# Side-chain changes in a nanobody against a cyanobacterial nucleotidyl transferase domain

An aspartate in a loop just beyond a helix marks this site on a polymerase nucleotidyl transferase domain-containing protein from Cyanophyceae. The binder is a 114-residue nanobody. All structures and changes in binding described here come from computation, not measurement.

Target sequence: MKPVLPNALSPVLKPLKQYLQEHYQDRLNQVVLFGSHARQQATENSDIDILVVLDDPVDASAEGRRTSEFIAQLCLEHDLLISCLFLPTSRYQTENSPLLRNIRQEGIVL

Starting nanobody: QVQLVESGGGLVQAGGSLRLSCAASGSIISNYHMGWYRQAPGKQRELVAAIFKTGITWYADSVKGRFTLSRDNAKNTVYLQMNSLKPEDTAVYYCNVYDSEQYWGQGTQVTVSS

Predicted complex (target, then binder):
């Protein structure tokens, strides 16, 4: 059974996906909601956890800086917290860490 | 209804400091994220700094290391300490809160002379 995207998050996740598509274009492989919101276990203070998979190479700190203004503004506008994790496609496809296993099992591709 | 009042702006020489205040009424600011924006003549309004309800702060790269945002919950007030000011910091500064809709203050002018 595929996880279902929480409807309450659509006003945030749609502009976020659109921004990432415009910013990264063909480098953008996938955007995945994970963590407590994907498990439907989120509380009112839970972060919205987002995995951003980009074509190699990826400097996660640099990508975080490049997107931080948009993310901060989106958080302010919606009274939410968004946490983005940037990962290269090569690691997403091959790495078998507990985190990535959980994302593959519970994550919602946006 | 939320009201926001900015103060603390003025004229300062480059390298100087100012502290901006944003006093809120009609809402308890510790329950919400708050931001400082600025708008220079002929430019779009830009987000400068934010303090989230968790206490986490965010700063634009252009001000990081020079500006510090803090919150006094007892006074329902957010402060922006602006150090090492540069002429390019000249703008009208606005505070903002989202409480069902966006609320803005009237703005306070900051002018940095070279």

Numbering is sequential along each chain and follows no antibody scheme. The aspartate is target D79, followed by L80 and the strand residue L81; the helix before it presents S68, E69, A72, Q73, C75, L76, E77 and H78. Each design is built from and compared with the incumbent, the best design so far, which is initially the starting nanobody.

## W58->F and Q102->K

Binder W58, in CDR2, hydrogen-bonds to target S68 and lies against S68, E69 and A72, while Q102, in CDR3, only grazes target E77. With W58->F and Q102->K, the design ranks worse and has no reliable pose. Phenylalanine lacks the indole's hydrogen-bond donor, but either change could be responsible.

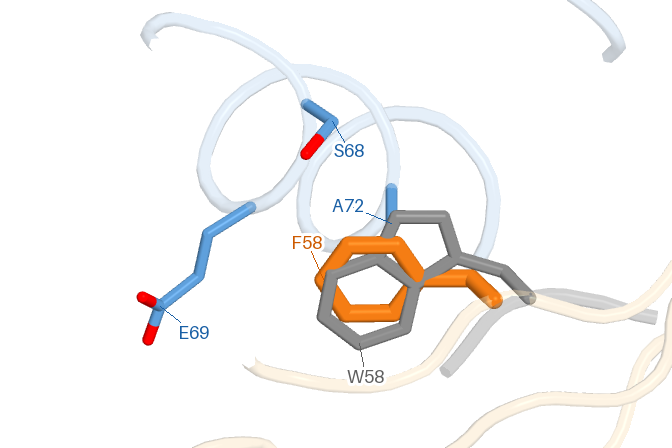
W58->F near target S68, E69 and A72, with the old side chain gray, the new one orange and target residues blue. In every panel, a dashed line is a polar contact in that particular model; a bond that most other predictions lack is treated as absent in the text.

## I56->Y and W58->Y

I56->Y alters a CDR2 residue with no lasting target contact, and W58->Y replaces the indole on the helix. Predicted affinity decreases. The binder cannot be placed with confidence, and the two tyrosines' effects are inseparable.

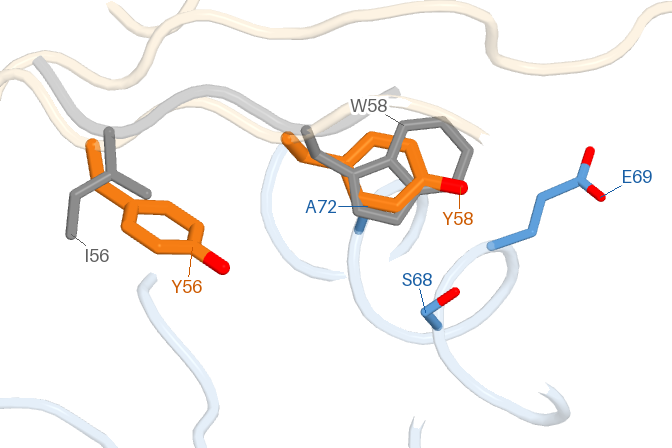
W58->Y and I56->Y with target S68, E69 and A72.

## Y32->W

Binder Y32, in CDR1, brushes target D79. Y32->W is computed to be unfavorable and leaves the pose uncertain. A larger ring may be hard to accommodate beside this charged loop.

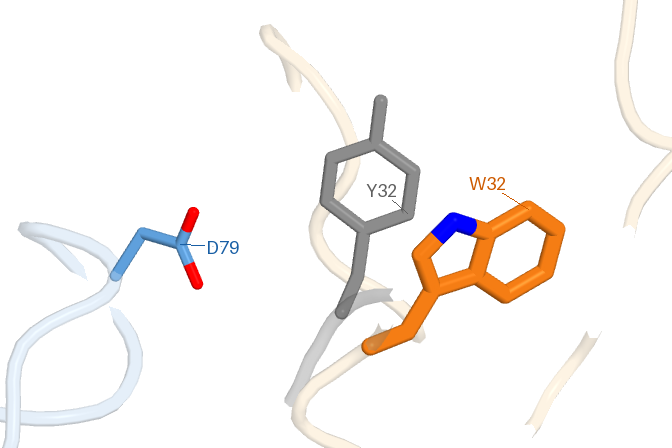
Y32->W beside target D79.

## W58->Y

W58->Y alone changes the ring that meets target S68, E69 and A72. The design ranks lower, without a dependable pose. Tyrosine is smaller and holds its donor elsewhere, so it may suit this helical face less well.

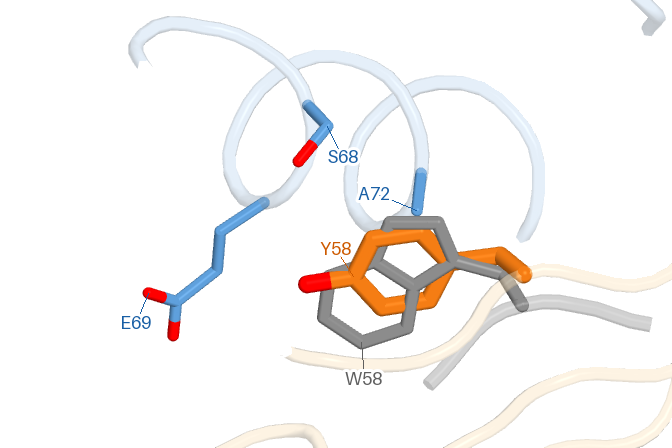
W58->Y against target S68, E69 and A72.

## Y32->R, W58->L and Y98->D

Y32->R and W58->L accompany Y98->D, at a CDR3 residue resting on target D79; Y32 skims that aspartate and W58 covers the helix. Predicted affinity is lower, and no convincing pose emerges. Lost aromatic surface and a carboxylate near D79 are both plausible causes.

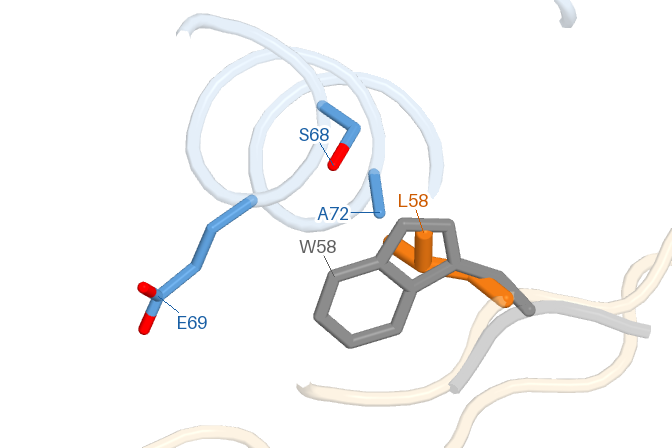
W58->L, laid onto the earlier design's pose, with target S68, E69 and A72.

## H33->N

Binder H33, in CDR1, touches target L76, D79 and L81 and hydrogen-bonds to the L80 backbone. H33->N ranks far better and becomes the incumbent.

N33 hydrogen-bonds to the backbones of both C75 and L80, packs against L76, and bonds to D79 through its own backbone. Binder K53 gains a bond to the D79 backbone, and Y32 and Y37 settle against D79 and L76 respectively, although F52 loses L76 and L81. The compact amide, both donor and acceptor, probably matches the exposed main chain at the helix end better than an imidazole does.

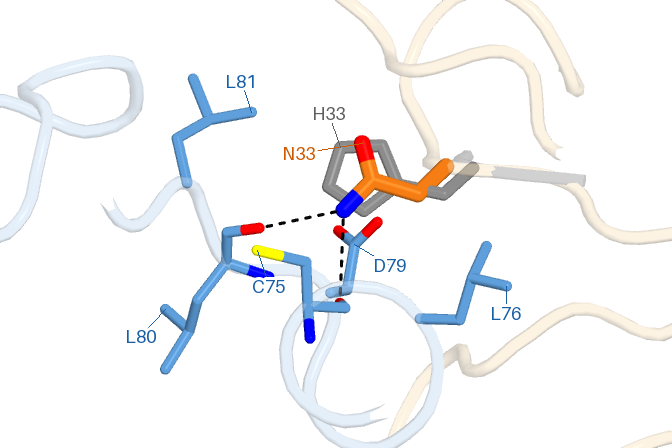
H33->N among target C75, L76, D79, L80 and L81.

## W58->Y and Y98->K

Binder Y98 now lies along target E77, H78 and D79, and W58 retains its helix contacts. Combining W58->Y with Y98->K ranks far worse, with no trustworthy pose. W58->Y was already unfavorable alone, so the lysine need not be at fault.

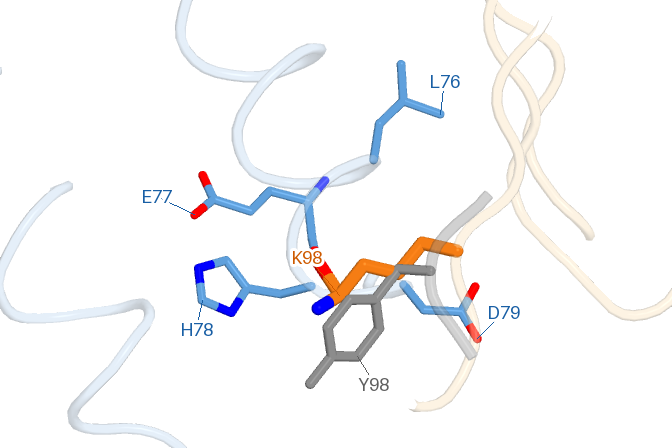
Y98->K near target L76, E77, H78 and D79.

## Y32->K, T54->S and S100->G

Binder Y32 rests on target D79, T54 in CDR2 rests on L81, and S100 in CDR3 has no steady partner. With Y32->K, T54->S and S100->G, predicted affinity increases, and all three are carried forward.

S54 still meets L81, G100 remains free of the target, and K32 only grazes D79, against which binder K53 stops packing. Added positive charge near an acidic loop may help, but the contacts do not explain the gain.

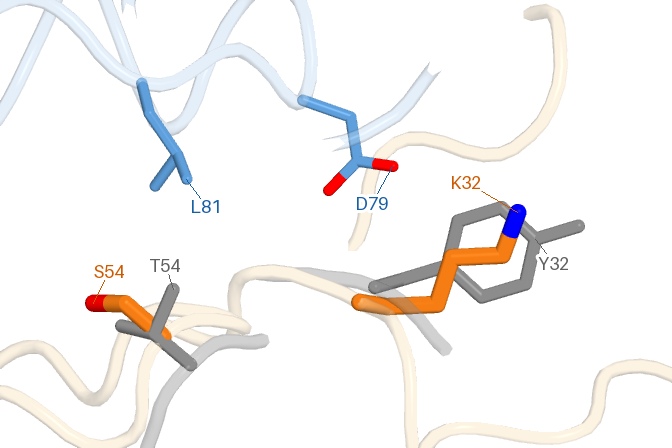
T54->S and Y32->K with target D79 and L81.

## I29->L, W58->Y and Y98->K

I29->L, at a CDR1 position without steady contact, joins W58->Y on the helix and Y98->K beside target E77, H78 and D79. The design ranks about the same, and the incumbent stays.

L29 makes no contact, Y58 keeps the packing but not the S68 hydrogen bond, and K98 touches H78 and D79. Binder F52 regains L76. The contacts leave unclear why a previously costly pair is tolerated in this background.

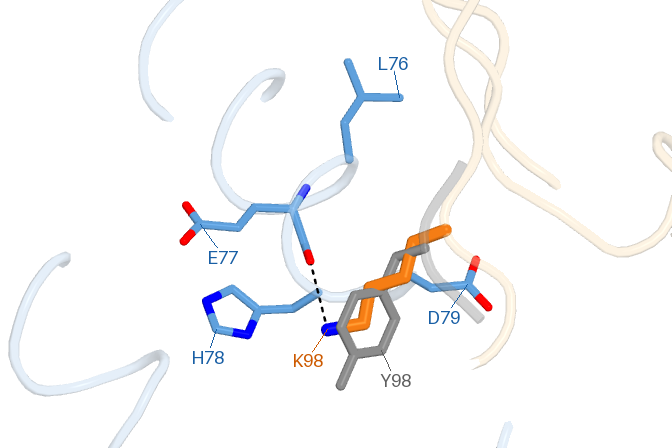
Y98->K alongside target L76, E77, H78 and D79.

## N31->D, N33->S and S54->R

Binder N31, in CDR1, skims target D79, N33 bridges the C75 and L80 backbones, and S54 touches L81. The set N31->D, N33->S and S54->R is computed to be unfavorable.

R54 forms a salt bridge with target D47 and bonds to the N45 backbone, while D31 has no steady contact. S33 hydrogen-bonds to D79 but loses both bonds to the target's backbone, and binder K53 loses its D79 salt bridge. These losses may outweigh the arginine's gains.

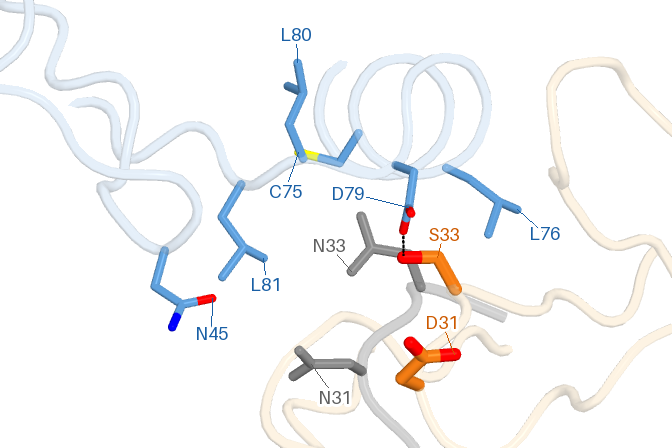
N33->S and N31->D with target N45, C75, L76, D79, L80 and L81.

## N33->S, M34->L and A50->V

N33->S replaces the bridging amide, while M34->L in CDR1 and A50->V in CDR2 alter residues that respectively graze and press on target L76. The design ranks lower.

L34 and V50 behave like their predecessors, although binder L47 loses L76. S33 makes only faint contact with L76 and D79, suggesting that serine is too short to span the two backbone sites.

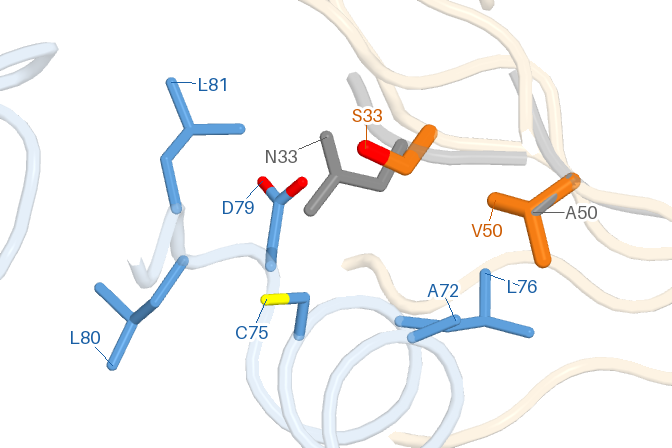
N33->S and A50->V with target A72, C75, L76, D79, L80 and L81.

## N33->L

N33->L puts a hydrocarbon of similar shape where the amide bonds to target C75 and L80. Predicted affinity decreases sharply, and the pose becomes unreliable. Leucine would probably cover polar backbone groups without satisfying them.

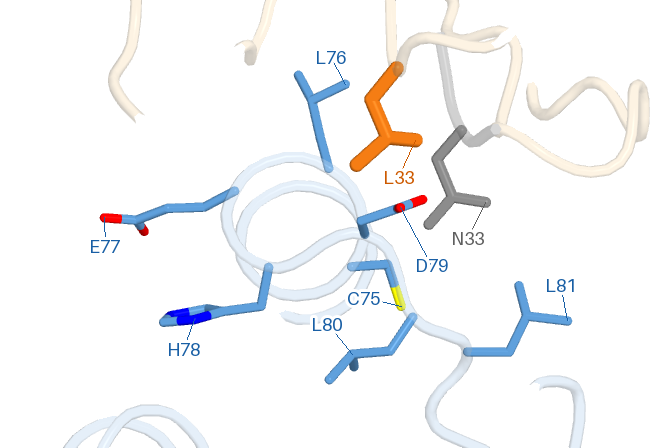
N33->L amid target C75 through L81.

## I56->S and Y98->K

Binder I56 has no steady contact, and Y98 lies on target E77, H78 and D79. With I56->S and Y98->K, the design ranks higher and becomes the incumbent.

S56 also stays clear of the target, while K98 keeps all three of the tyrosine's neighbors. Lysine plausibly complements this acidic stretch, though it forms no salt bridge and its contribution cannot be separated from the serine's.

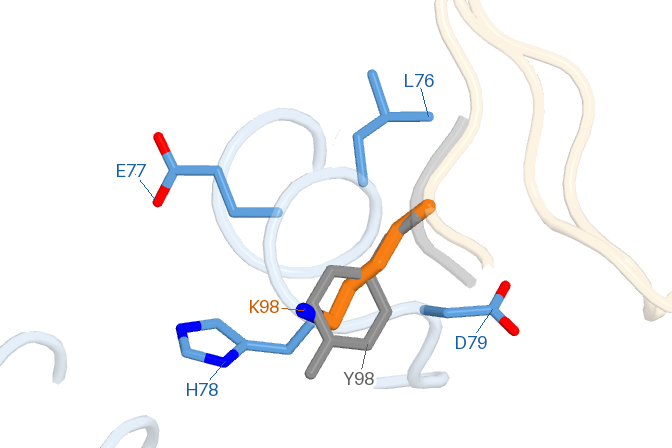
Y98->K next to target L76, E77, H78 and D79.

## N33->D

N33->D swaps the amide that links the target's C75 and L80 backbones for a carboxylate. Predicted affinity is lower. D33 keeps the L80 bond, loses the C75 bond and sits close to target D79. The missing donor and repulsion between like charges are the likely costs.

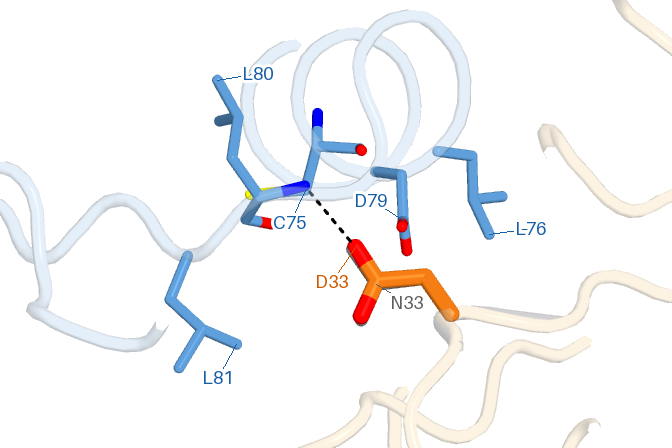
N33->D with target C75, L76, D79, L80 and L81.

## G35->D, F52->L and S54->D

Binder G35, in CDR1, grazes target L76; F52, in CDR2, covers A72, C75 and L81; and S54 touches L81. Together, G35->D, F52->L and S54->D rank far worse and yield no credible pose. Two carboxylates beside leucines and the loss of a ring could each disturb this nonpolar patch.

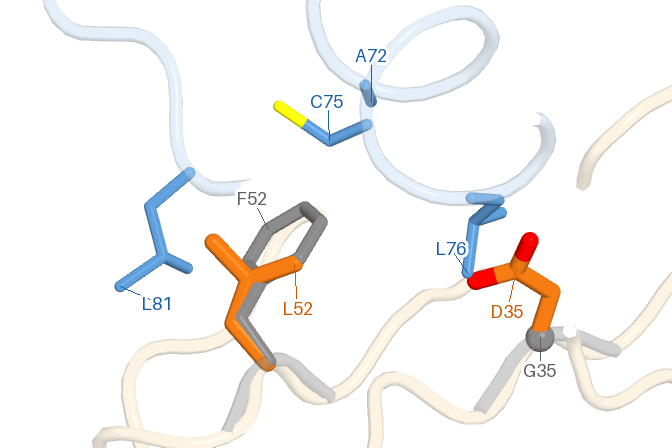
F52->L and G35->D, laid onto the earlier design's pose, with target A72, C75, L76 and L81.

## N33->H, S54->T and W58->Y

N33->H and S54->T restore starting residues at the target's C75–L80 backbone and at L81, while W58->Y alters the contact with S68, E69 and A72. The combination is computed to be strongly unfavorable.

H33 touches more residues but loses the hydrogen bonds to C75 and D79. Y58 lacks the S68 bond, binder K53 releases the D79 backbone, and T54 still meets L81. Broader packing apparently cannot replace these polar links.

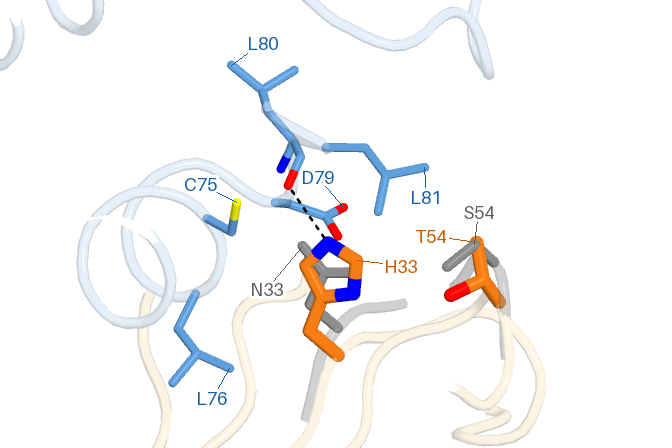
N33->H and S54->T with target C75, L76, D79, L80 and L81.

## S54->T, W58->Y and K98->G

S54->T beside target L81 and W58->Y on the helix come with K98->G, which removes the side chain lying along E77, H78 and D79. The design ranks much lower.

T54 and Y58 keep their packing, but the S68 bond is lost and G98 merely brushes L76 and D79. Two interactions present in the incumbent also disappear: binder K32's salt bridge to D79 and Q102's bond to the E77 backbone. A looser hold on the loop probably contributes.

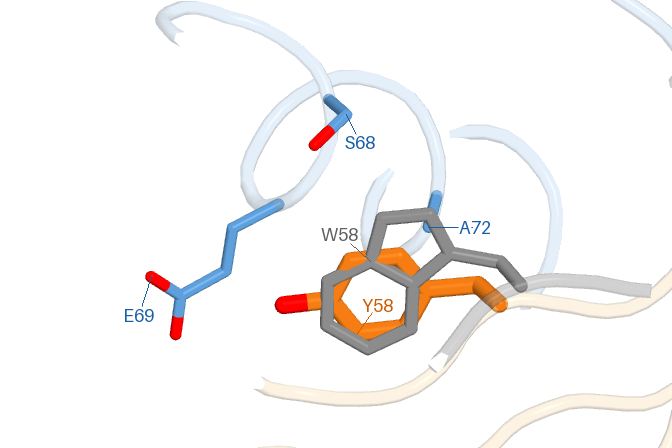
W58->Y facing target S68, E69 and A72.

## N33->A

N33->A trims the amide bonded to target C75 and L80 down to a methyl group. Predicted affinity is far lower. A33 keeps its L76 contact and its main-chain bond to D79, but both side-chain bonds vanish, as do the salt bridges from binder K32 and K53. The asparagine therefore seems to help position its neighbors.

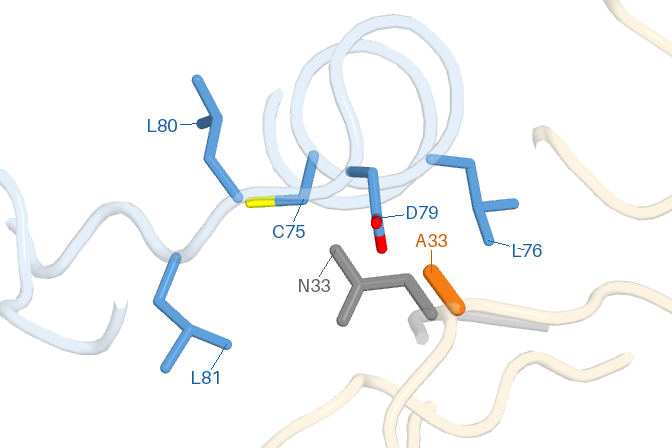
N33->A with target C75, L76, D79, L80 and L81.

## K32->Y, K53->R and K98->F

Binder K32 and K53 form salt bridges with target D79, K53 also contacts its backbone and L81, and K98 lies along E77, H78 and D79. With K32->Y, K53->R and K98->F, predicted affinity decreases markedly.

R53 preserves the lysine's interactions and adds a bond to the target's E44 backbone. F98 keeps the same neighbors, Y32 only packs against D79, and N33 loses L76. Removing two positive charges near the acidic loop is a plausible cause, though no change is isolated.

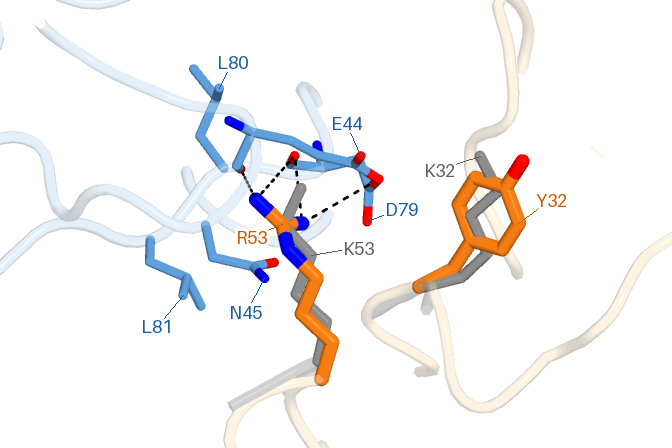
K53->R and K32->Y with target E44, N45, D79, L80 and L81.

## What the predictions favor

The best design carries Y32->K, H33->N, T54->S, I56->S, Y98->K and S100->G. It ranks far better than the start, and its interface is predicted with confidence.

Final nanobody: QVQLVESGGGLVQAGGSLRLSCAASGSIISNKNMGWYRQAPGKQRELVAAIFKSGSTWYADSVKGRFTLSRDNAKNTVYLQMNSLKPEDTAVYYCNVKDGEQYWGQGTQVTVSS

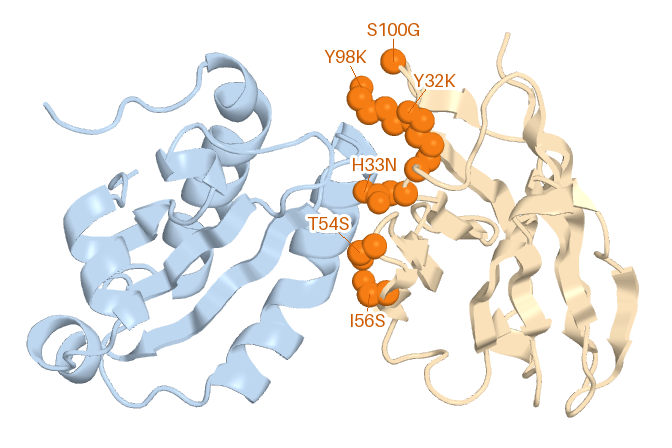
The final complex, with the target pale blue, the binder pale orange and side chains that differ from the start as orange spheres.

The clearest preference is for asparagine at binder position 33, bonding to the target's C75 and L80 backbones. Around target D79 and E77, the predictions favor positive charge: K32 and K53 form salt bridges with D79 and K98 lies alongside, although none is tested alone.

The target's A72, C75, L76 and L81 form a nonpolar patch, covered by binder Y37, L47, A50 and F52, with a small S54 at its edge. Y37 also hydrogen-bonds to target Q73. Tryptophan is the safest choice at position 58, where it supplies both broad packing and a bond to target S68; tyrosine is tolerated in only one combination.

The predictions argue against shortening N33 or making it hydrophobic, acidic or aromatic, and against a larger ring at position 32. With less certainty, they also disfavor placing carboxylates beside the target's leucines or stripping positive charge from around D79.